# Designing a nanobody against a Cro/CI family regulator

The starting design is a 116-residue nanobody set against a Cro/CI family transcriptional regulator from Turicimonas muris. Every structure and outcome here comes from computer prediction, and no binding has been measured.

Target sequence: MLLKEFASVSGKGFGMRLARALNVTPGIAYRWINGEKPTIQRCLQISMYTQNQVRCEEIRPDIDWNLISKYQKPDDSYLESKLCTPKNQI

Starting nanobody: EVQLVESGGGLVQAGGSLRLSCAASGSVSSINIMGWYRQAPGKQRVVVASINSSGNTYYSNSVKGRFTISRDNAKNTVYLQMNSLKPEDTAVYYCWLWSPGEGRYWGQGTQVTVSS

Numbering runs sequentially along each chain, without an antibody scheme. The nanobody's second binding loop, CDR2, lies along the target's N-terminal helix, hydrogen bonding to Glu5, Ser8 and the backbone of Val9. Ile33 of CDR1 rests on the target's Met1, Phe6 and Val9. In CDR3, Trp96 meets the target's Met1, while Trp98 reaches its Asn52 and Gln53. Below, the swapped residues belong to the nanobody and their partners to the target.

1. The first trial is R104L in CDR3, where Arg104 only grazes Met1 and Gln53. Predicted affinity falls sharply relative to the starting design, and the variant has no reliable placement on the target. Such faint contacts do not explain the loss, though the arginine's charge or length may matter.

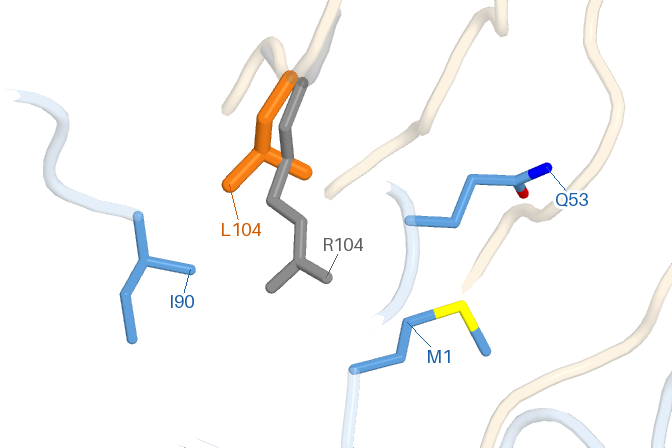
R104L overlaid near target Met1, Gln53 and Ile90, with the old side chain gray, the new one orange and target residues blue. Dashes in these pictures mark polar contacts in a single prediction; the text goes by what most predictions agree on, which may be fewer bonds.

2. Y58T replaces a CDR2 tyrosine that lies against Lys4, Glu5 and Ser8. According to the model, the swap greatly decreases binding. No dependable complex emerges, probably because threonine is too short to cover the helix surface spanned by the ring.

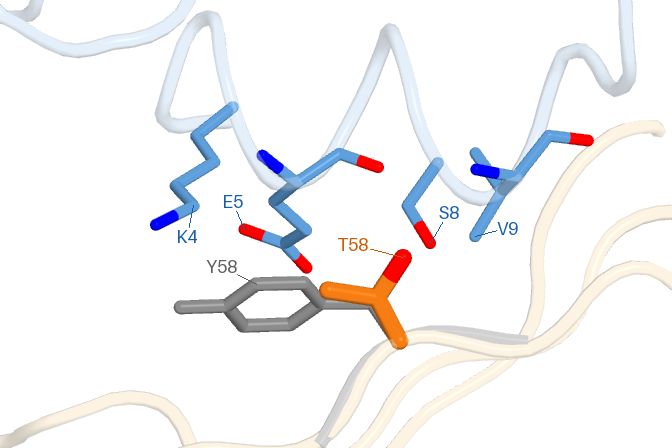
Y58T overlaid near target Lys4, Glu5, Ser8 and Val9.

3. I33V and W98Y shrink two side chains: Ile33, on Met1, Phe6 and Val9, and Trp98, on Asn52 and Gln53. Given both, the nanobody is expected to bind better, and this becomes the best design so far. Val33 just brushes Met1 and Val9, while Tyr98 keeps Gln53. Less bulk may ease the fit, but neither swap can be credited alone.

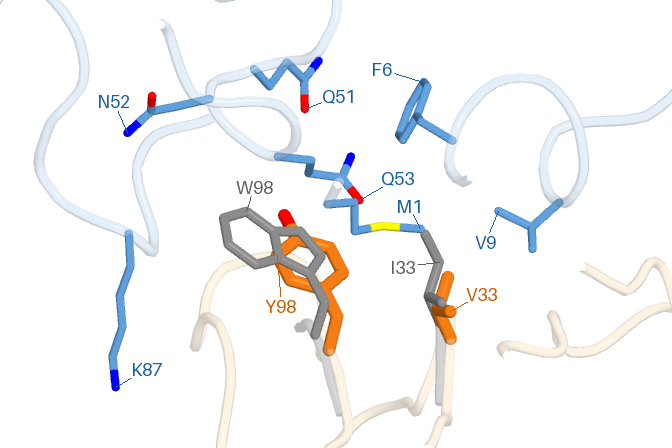
I33V and W98Y with target Met1, Phe6, Val9, Asn52 and Gln53.

4. N56Y puts a ring in CDR2 where Asn56 touches Val9. The predicted effect is roughly neutral, and the swap is not kept. Tyr56 reaches Gly11 as well as Val9, and Val33 settles onto Met1, but the nanobody's Thr57 loses its backbone hydrogen bond to Ser8. These changes plausibly cancel.

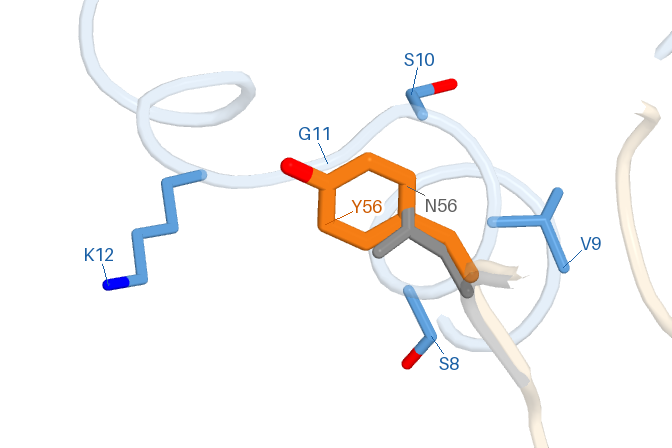
N56Y beside target Ser8 through Lys12.

5. N56V changes the same neighbor of Val9, and G101K changes a CDR3 glycine with no lasting target contact. The computed consequence for complex formation is a loss, and the binding position becomes uncertain. A branched valine or a long, charged lysine could each disturb its loop.

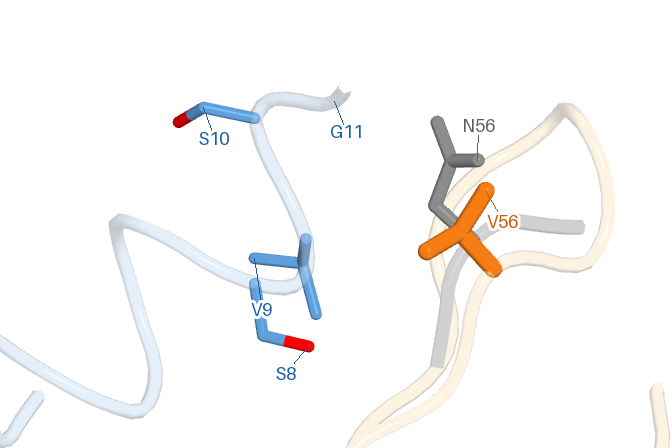
N56V beside target Ser8 through Gly11.

6. I31N alters a CDR1 residue with no regular partner, while Y98W returns tryptophan to the position touching Gln53. Predicted affinity drops far below that of the best design so far, with no convincing pose. Because the starting design accommodates Trp98, the cause may be Asn31 or the pairing of tryptophan with the nanobody's Val33.

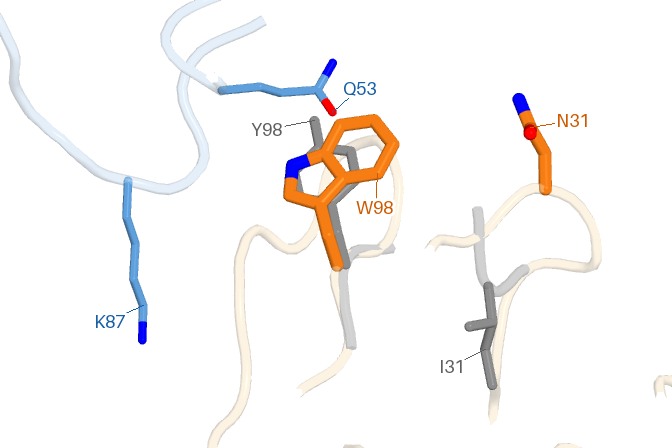
I31N and Y98W overlaid near target Gln53 and Lys87.

7. Y58R offers a positive charge in place of the ring on Lys4, Glu5 and Ser8. The model indicates much weaker binding and finds no settled arrangement. Arginine could in principle pair with Glu5, but Lys4 is also nearby, and a flexible chain is probably a poor substitute for a broad ring.

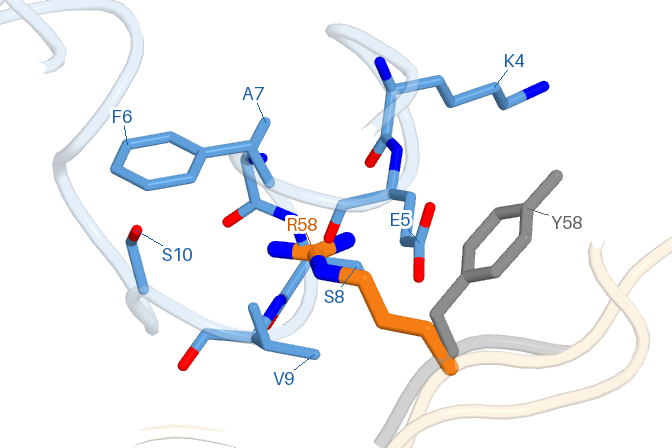
Y58R overlaid near target Lys4 through Ser10.

8. Y98L and R104F make CDR3 more hydrophobic, replacing the tyrosine on Gln53 and the arginine that skims Met1. This nanobody is expected to bind far worse, and it docks in no reliable way. The result echoes the first trial's loss of Arg104, although Leu98 may contribute.

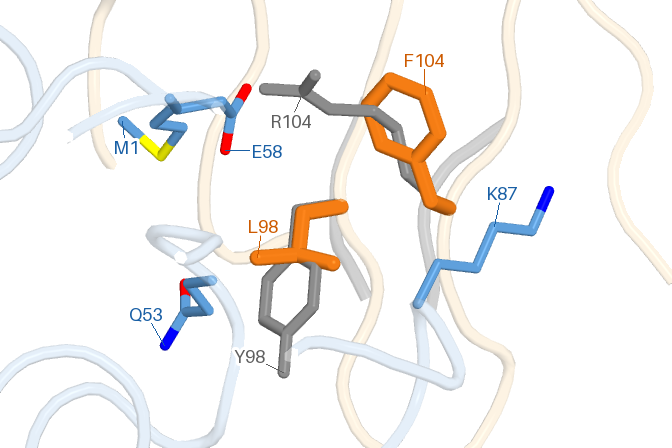
Y98L and R104F overlaid near target Met1, Gln53, Glu58 and Lys87.

9. Y98D places an acid where the tyrosine meets Gln53, and G101P replaces the glycine that has no steady partner. The prediction is much worse, with no trustworthy complex. Aspartate gives up the ring's surface and proline restricts the backbone, so either could be responsible.

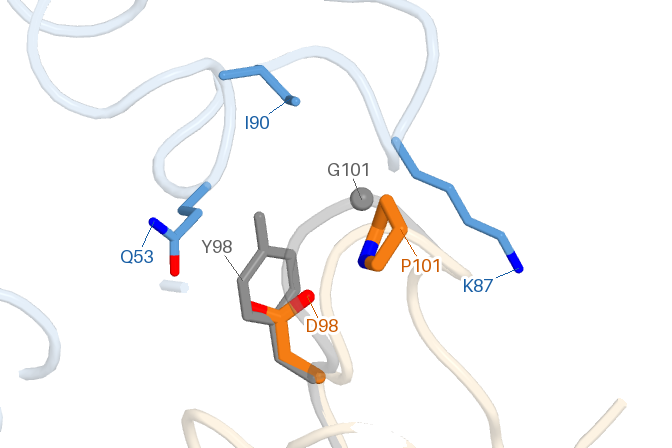
Y98D and G101P overlaid near target Gln53, Lys87 and Ile90.

10. W96V trims the CDR3 tryptophan that rests on Met1. The computed consequence is a large gain in binding, making this the best design so far. Val96 has no steady target contact itself, but the nanobody's Tyr98 moves from Gln53 to Met1, and its Val33 now sits firmly on Met1 and Val9. The tryptophan apparently kept its neighbors from fitting closely, so a residue can touch the target and still be a hindrance.

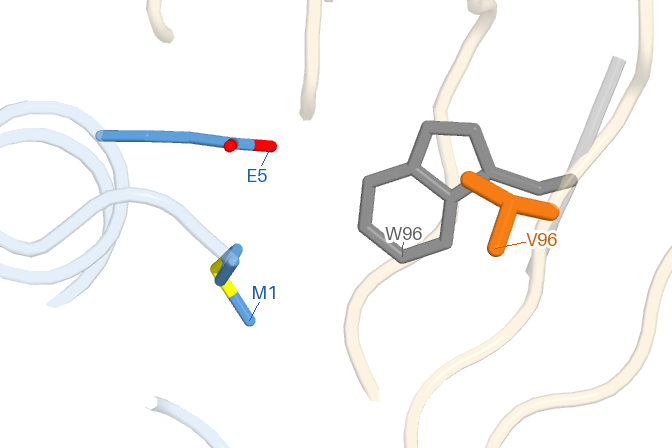
W96V with target Met1 and Glu5.

11. T57S removes a methyl group from the CDR2 residue whose backbone hydrogen bonds to Ser8. Predicted affinity stays about level, and Thr57 is retained. Ser57 makes only glancing contact with Ser8 and Val9, suggesting that neither the methyl nor this bond is decisive.

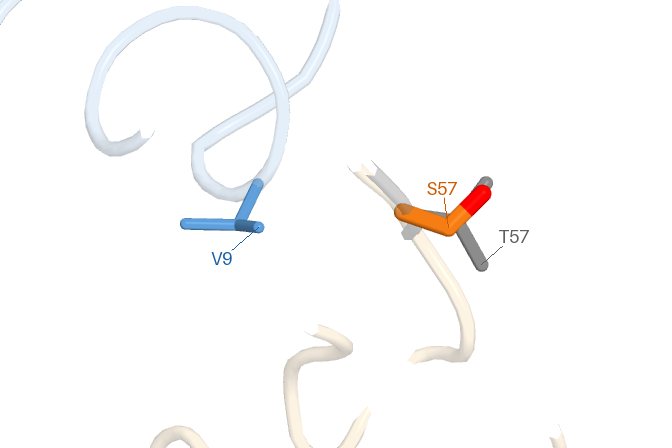
T57S beside target Val9.

12. Y98L replaces the ring now on Met1, and G101A changes a glycine that now forms a backbone-to-backbone hydrogen bond with Gln51. In the model, binding decreases greatly and no clear pose remains. Leucine may cover Met1 less well, or alanine may disfavor the loop shape needed to reach Gln51.

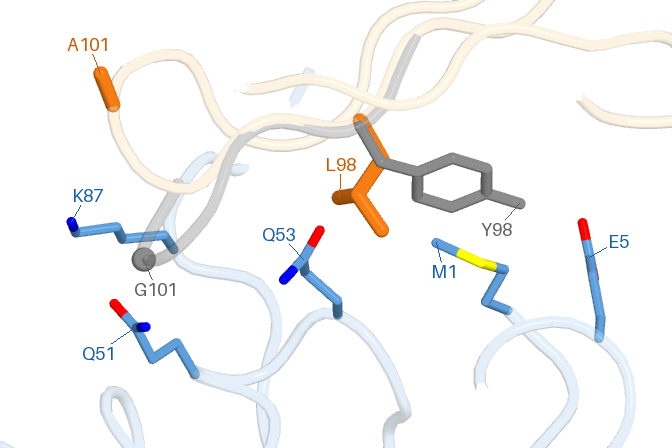
Y98L and G101A overlaid near target Met1, Glu5, Gln51, Gln53 and Lys87.

13. G103W enlarges a CDR3 glycine that lightly touches Arg55, and R104D reverses its neighbor's charge. Arg104 now forms a salt bridge with Glu58, hydrogen bonds to the Gln53 backbone and lies against Arg55 despite their like charges. The variant is expected to bind far worse and has no credible placement. Aspartate would lose the salt bridge and could repel Glu58, while tryptophan may add crowding.

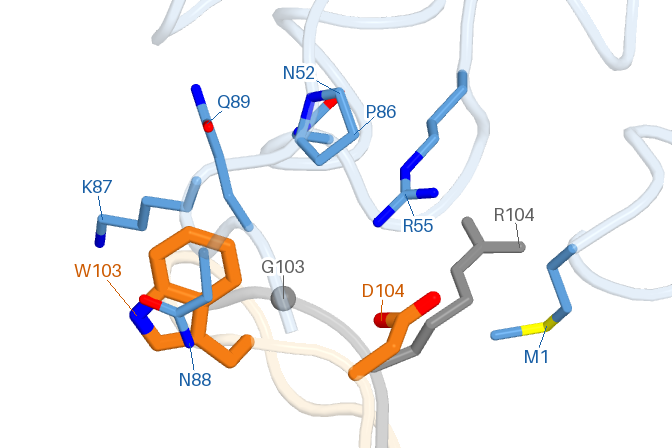
G103W and R104D overlaid near target Met1, Asn52, Arg55 and Pro86 through Gln89.

14. G101S adds a small polar side chain to the glycine bonded to Gln51. The predicted binding is worse. Ser101 loses that bond, the nanobody's Pro100 leaves Gln51, and its Arg104 no longer rests on Arg55. Since this swap stands alone, it suggests that the loop needs glycine's backbone freedom to lie against the target.

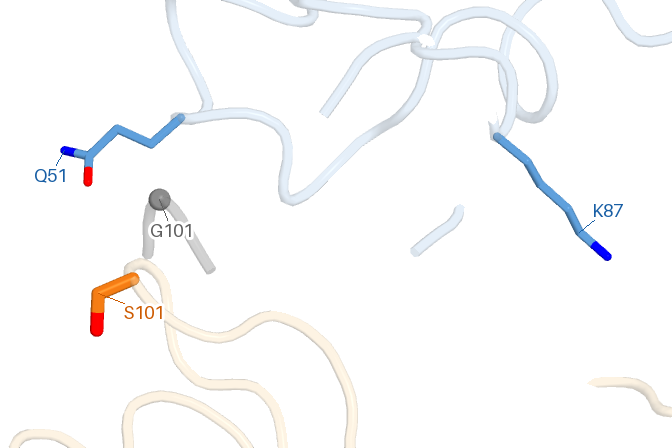
G101S with target Gln51 and Lys87.

15. V33T adds a hydroxyl to the contact with Met1 and Val9, while S50E replaces the CDR2 serine that touches and hydrogen bonds to Glu5. The computed consequence is a heavy loss of binding, with no well-defined complex. Setting one glutamate against another is the likeliest problem, though the swaps are not separated here.

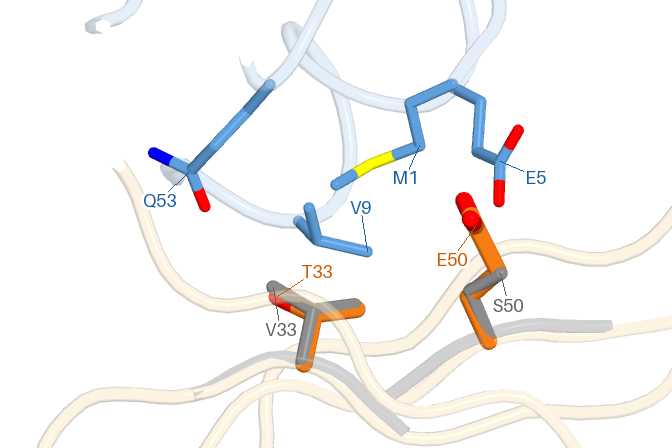
V33T and S50E overlaid near target Met1, Glu5, Val9 and Gln53.

16. Y58H puts a smaller ring on Lys4, Glu5 and Ser8, and G101L replaces the glycine bonded to Gln51. Predicted affinity falls steeply, and the pose is unresolved. Both positions have already proved sensitive alone, so this trial cannot show whether histidine by itself would serve.

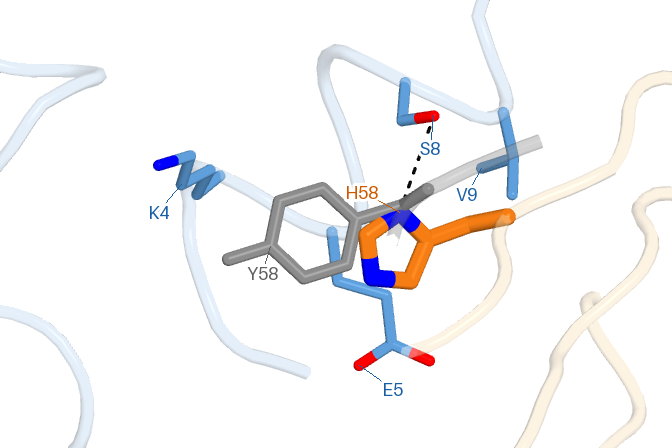
Y58H beside target Lys4, Glu5, Ser8 and Val9.

17. Y58S and G101D put small polar residues at the same two contacts, with the helix and with Gln51. According to the model, binding decreases greatly. The nanobody adopts a different pose, with Ser58 making no steady contact and Asp101 forming a backbone hydrogen bond to Lys87. That new bond apparently cannot replace the two original anchors.

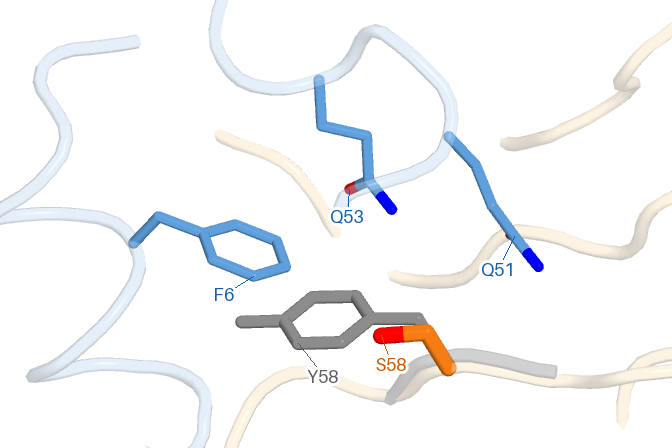
Overlay for Y58S with target Phe6, Gln51 and Gln53.

18. Y58R returns, this time in the design carrying Val96, where Tyr58 still covers Lys4, Glu5 and Ser8. The nanobody is again expected to bind far worse, without a dependable pose. The improved fit elsewhere does not seem to relieve the need for this ring.

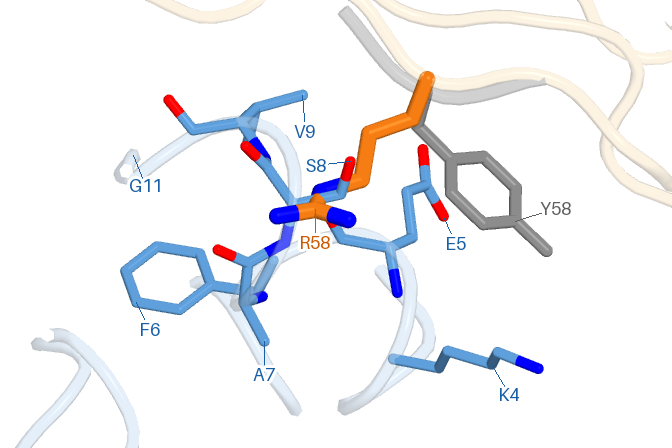
Y58R overlaid near target Lys4 through Val9 and Gly11.

19. V33T changes the valine on Met1 and Val9, and G103S changes the glycine at the edge of Arg55. The predicted binding is better, and both swaps are kept. Thr33, similar in shape to valine, preserves both contacts, while Ser103 has no steady partner. The contacts do not explain the gain or assign it to either swap. The tolerance of Thr33 does, however, point to S50E as the trouble in trial 15.

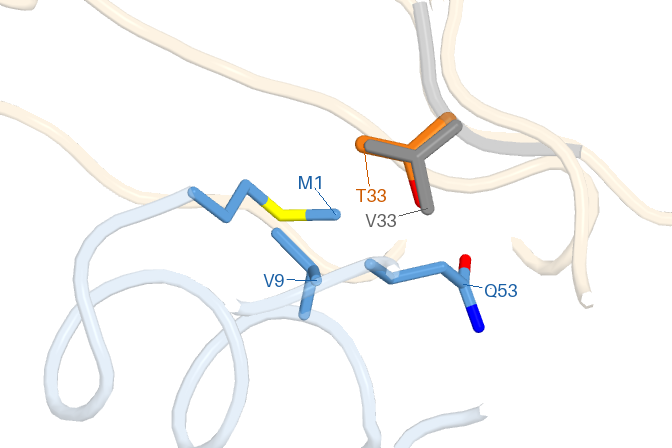
V33T with target Met1, Val9 and Gln53.

This last variant is the best overall. It differs from the start by I33T, W96V, W98Y and G103S, and is predicted to bind far better, with a confidently modelled interface.

Final nanobody: EVQLVESGGGLVQAGGSLRLSCAASGSVSSINTMGWYRQAPGKQRVVVASINSSGNTYYSNSVKGRFTISRDNAKNTVYLQMNSLKPEDTAVYYCVLYSPGESRYWGQGTQVTVSS

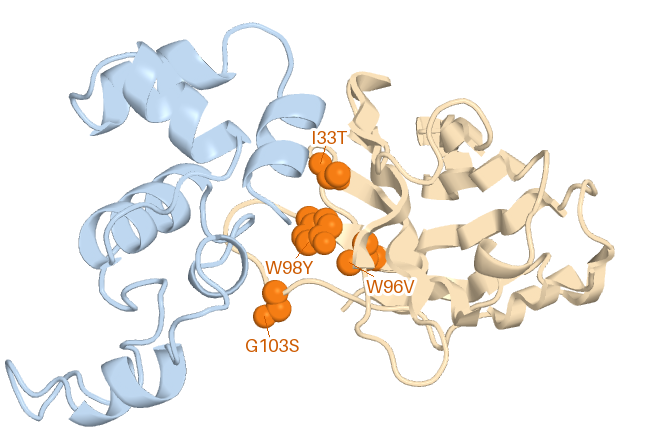
The whole final complex, with the target pale blue, the nanobody pale orange and side chains that differ from the start as orange spheres.

The predictions favor a binder that holds two patches of this target. At the N-terminal helix, they favor the broad ring of Tyr58 across the target's Lys4, Glu5 and Ser8, with uncharged hydroxyls from Ser50 and framework Tyr37 bonding to Glu5. The nanobody's Val47 also rests on Glu5, while its Asn52 and Asn56 hold the target's Val9. Around the target's Met1, a compact valine or threonine at position 33, a small residue at 96 and tyrosine at 98 appear to fit best.

At the second patch, the nanobody's Pro100 lies on the target's Gln51 and Gln53, Gly101 bonds to the Gln51 backbone, and the long, positive Arg104 reaches both the Gln53 backbone and Glu58. Positions 56 and 57 allow some variation. The predictions weigh against tryptophan's bulk at 96, a side chain at 101, the loss of Tyr58 or Arg104 and, less certainly, acidic residues facing the target's Glu5 or Glu58.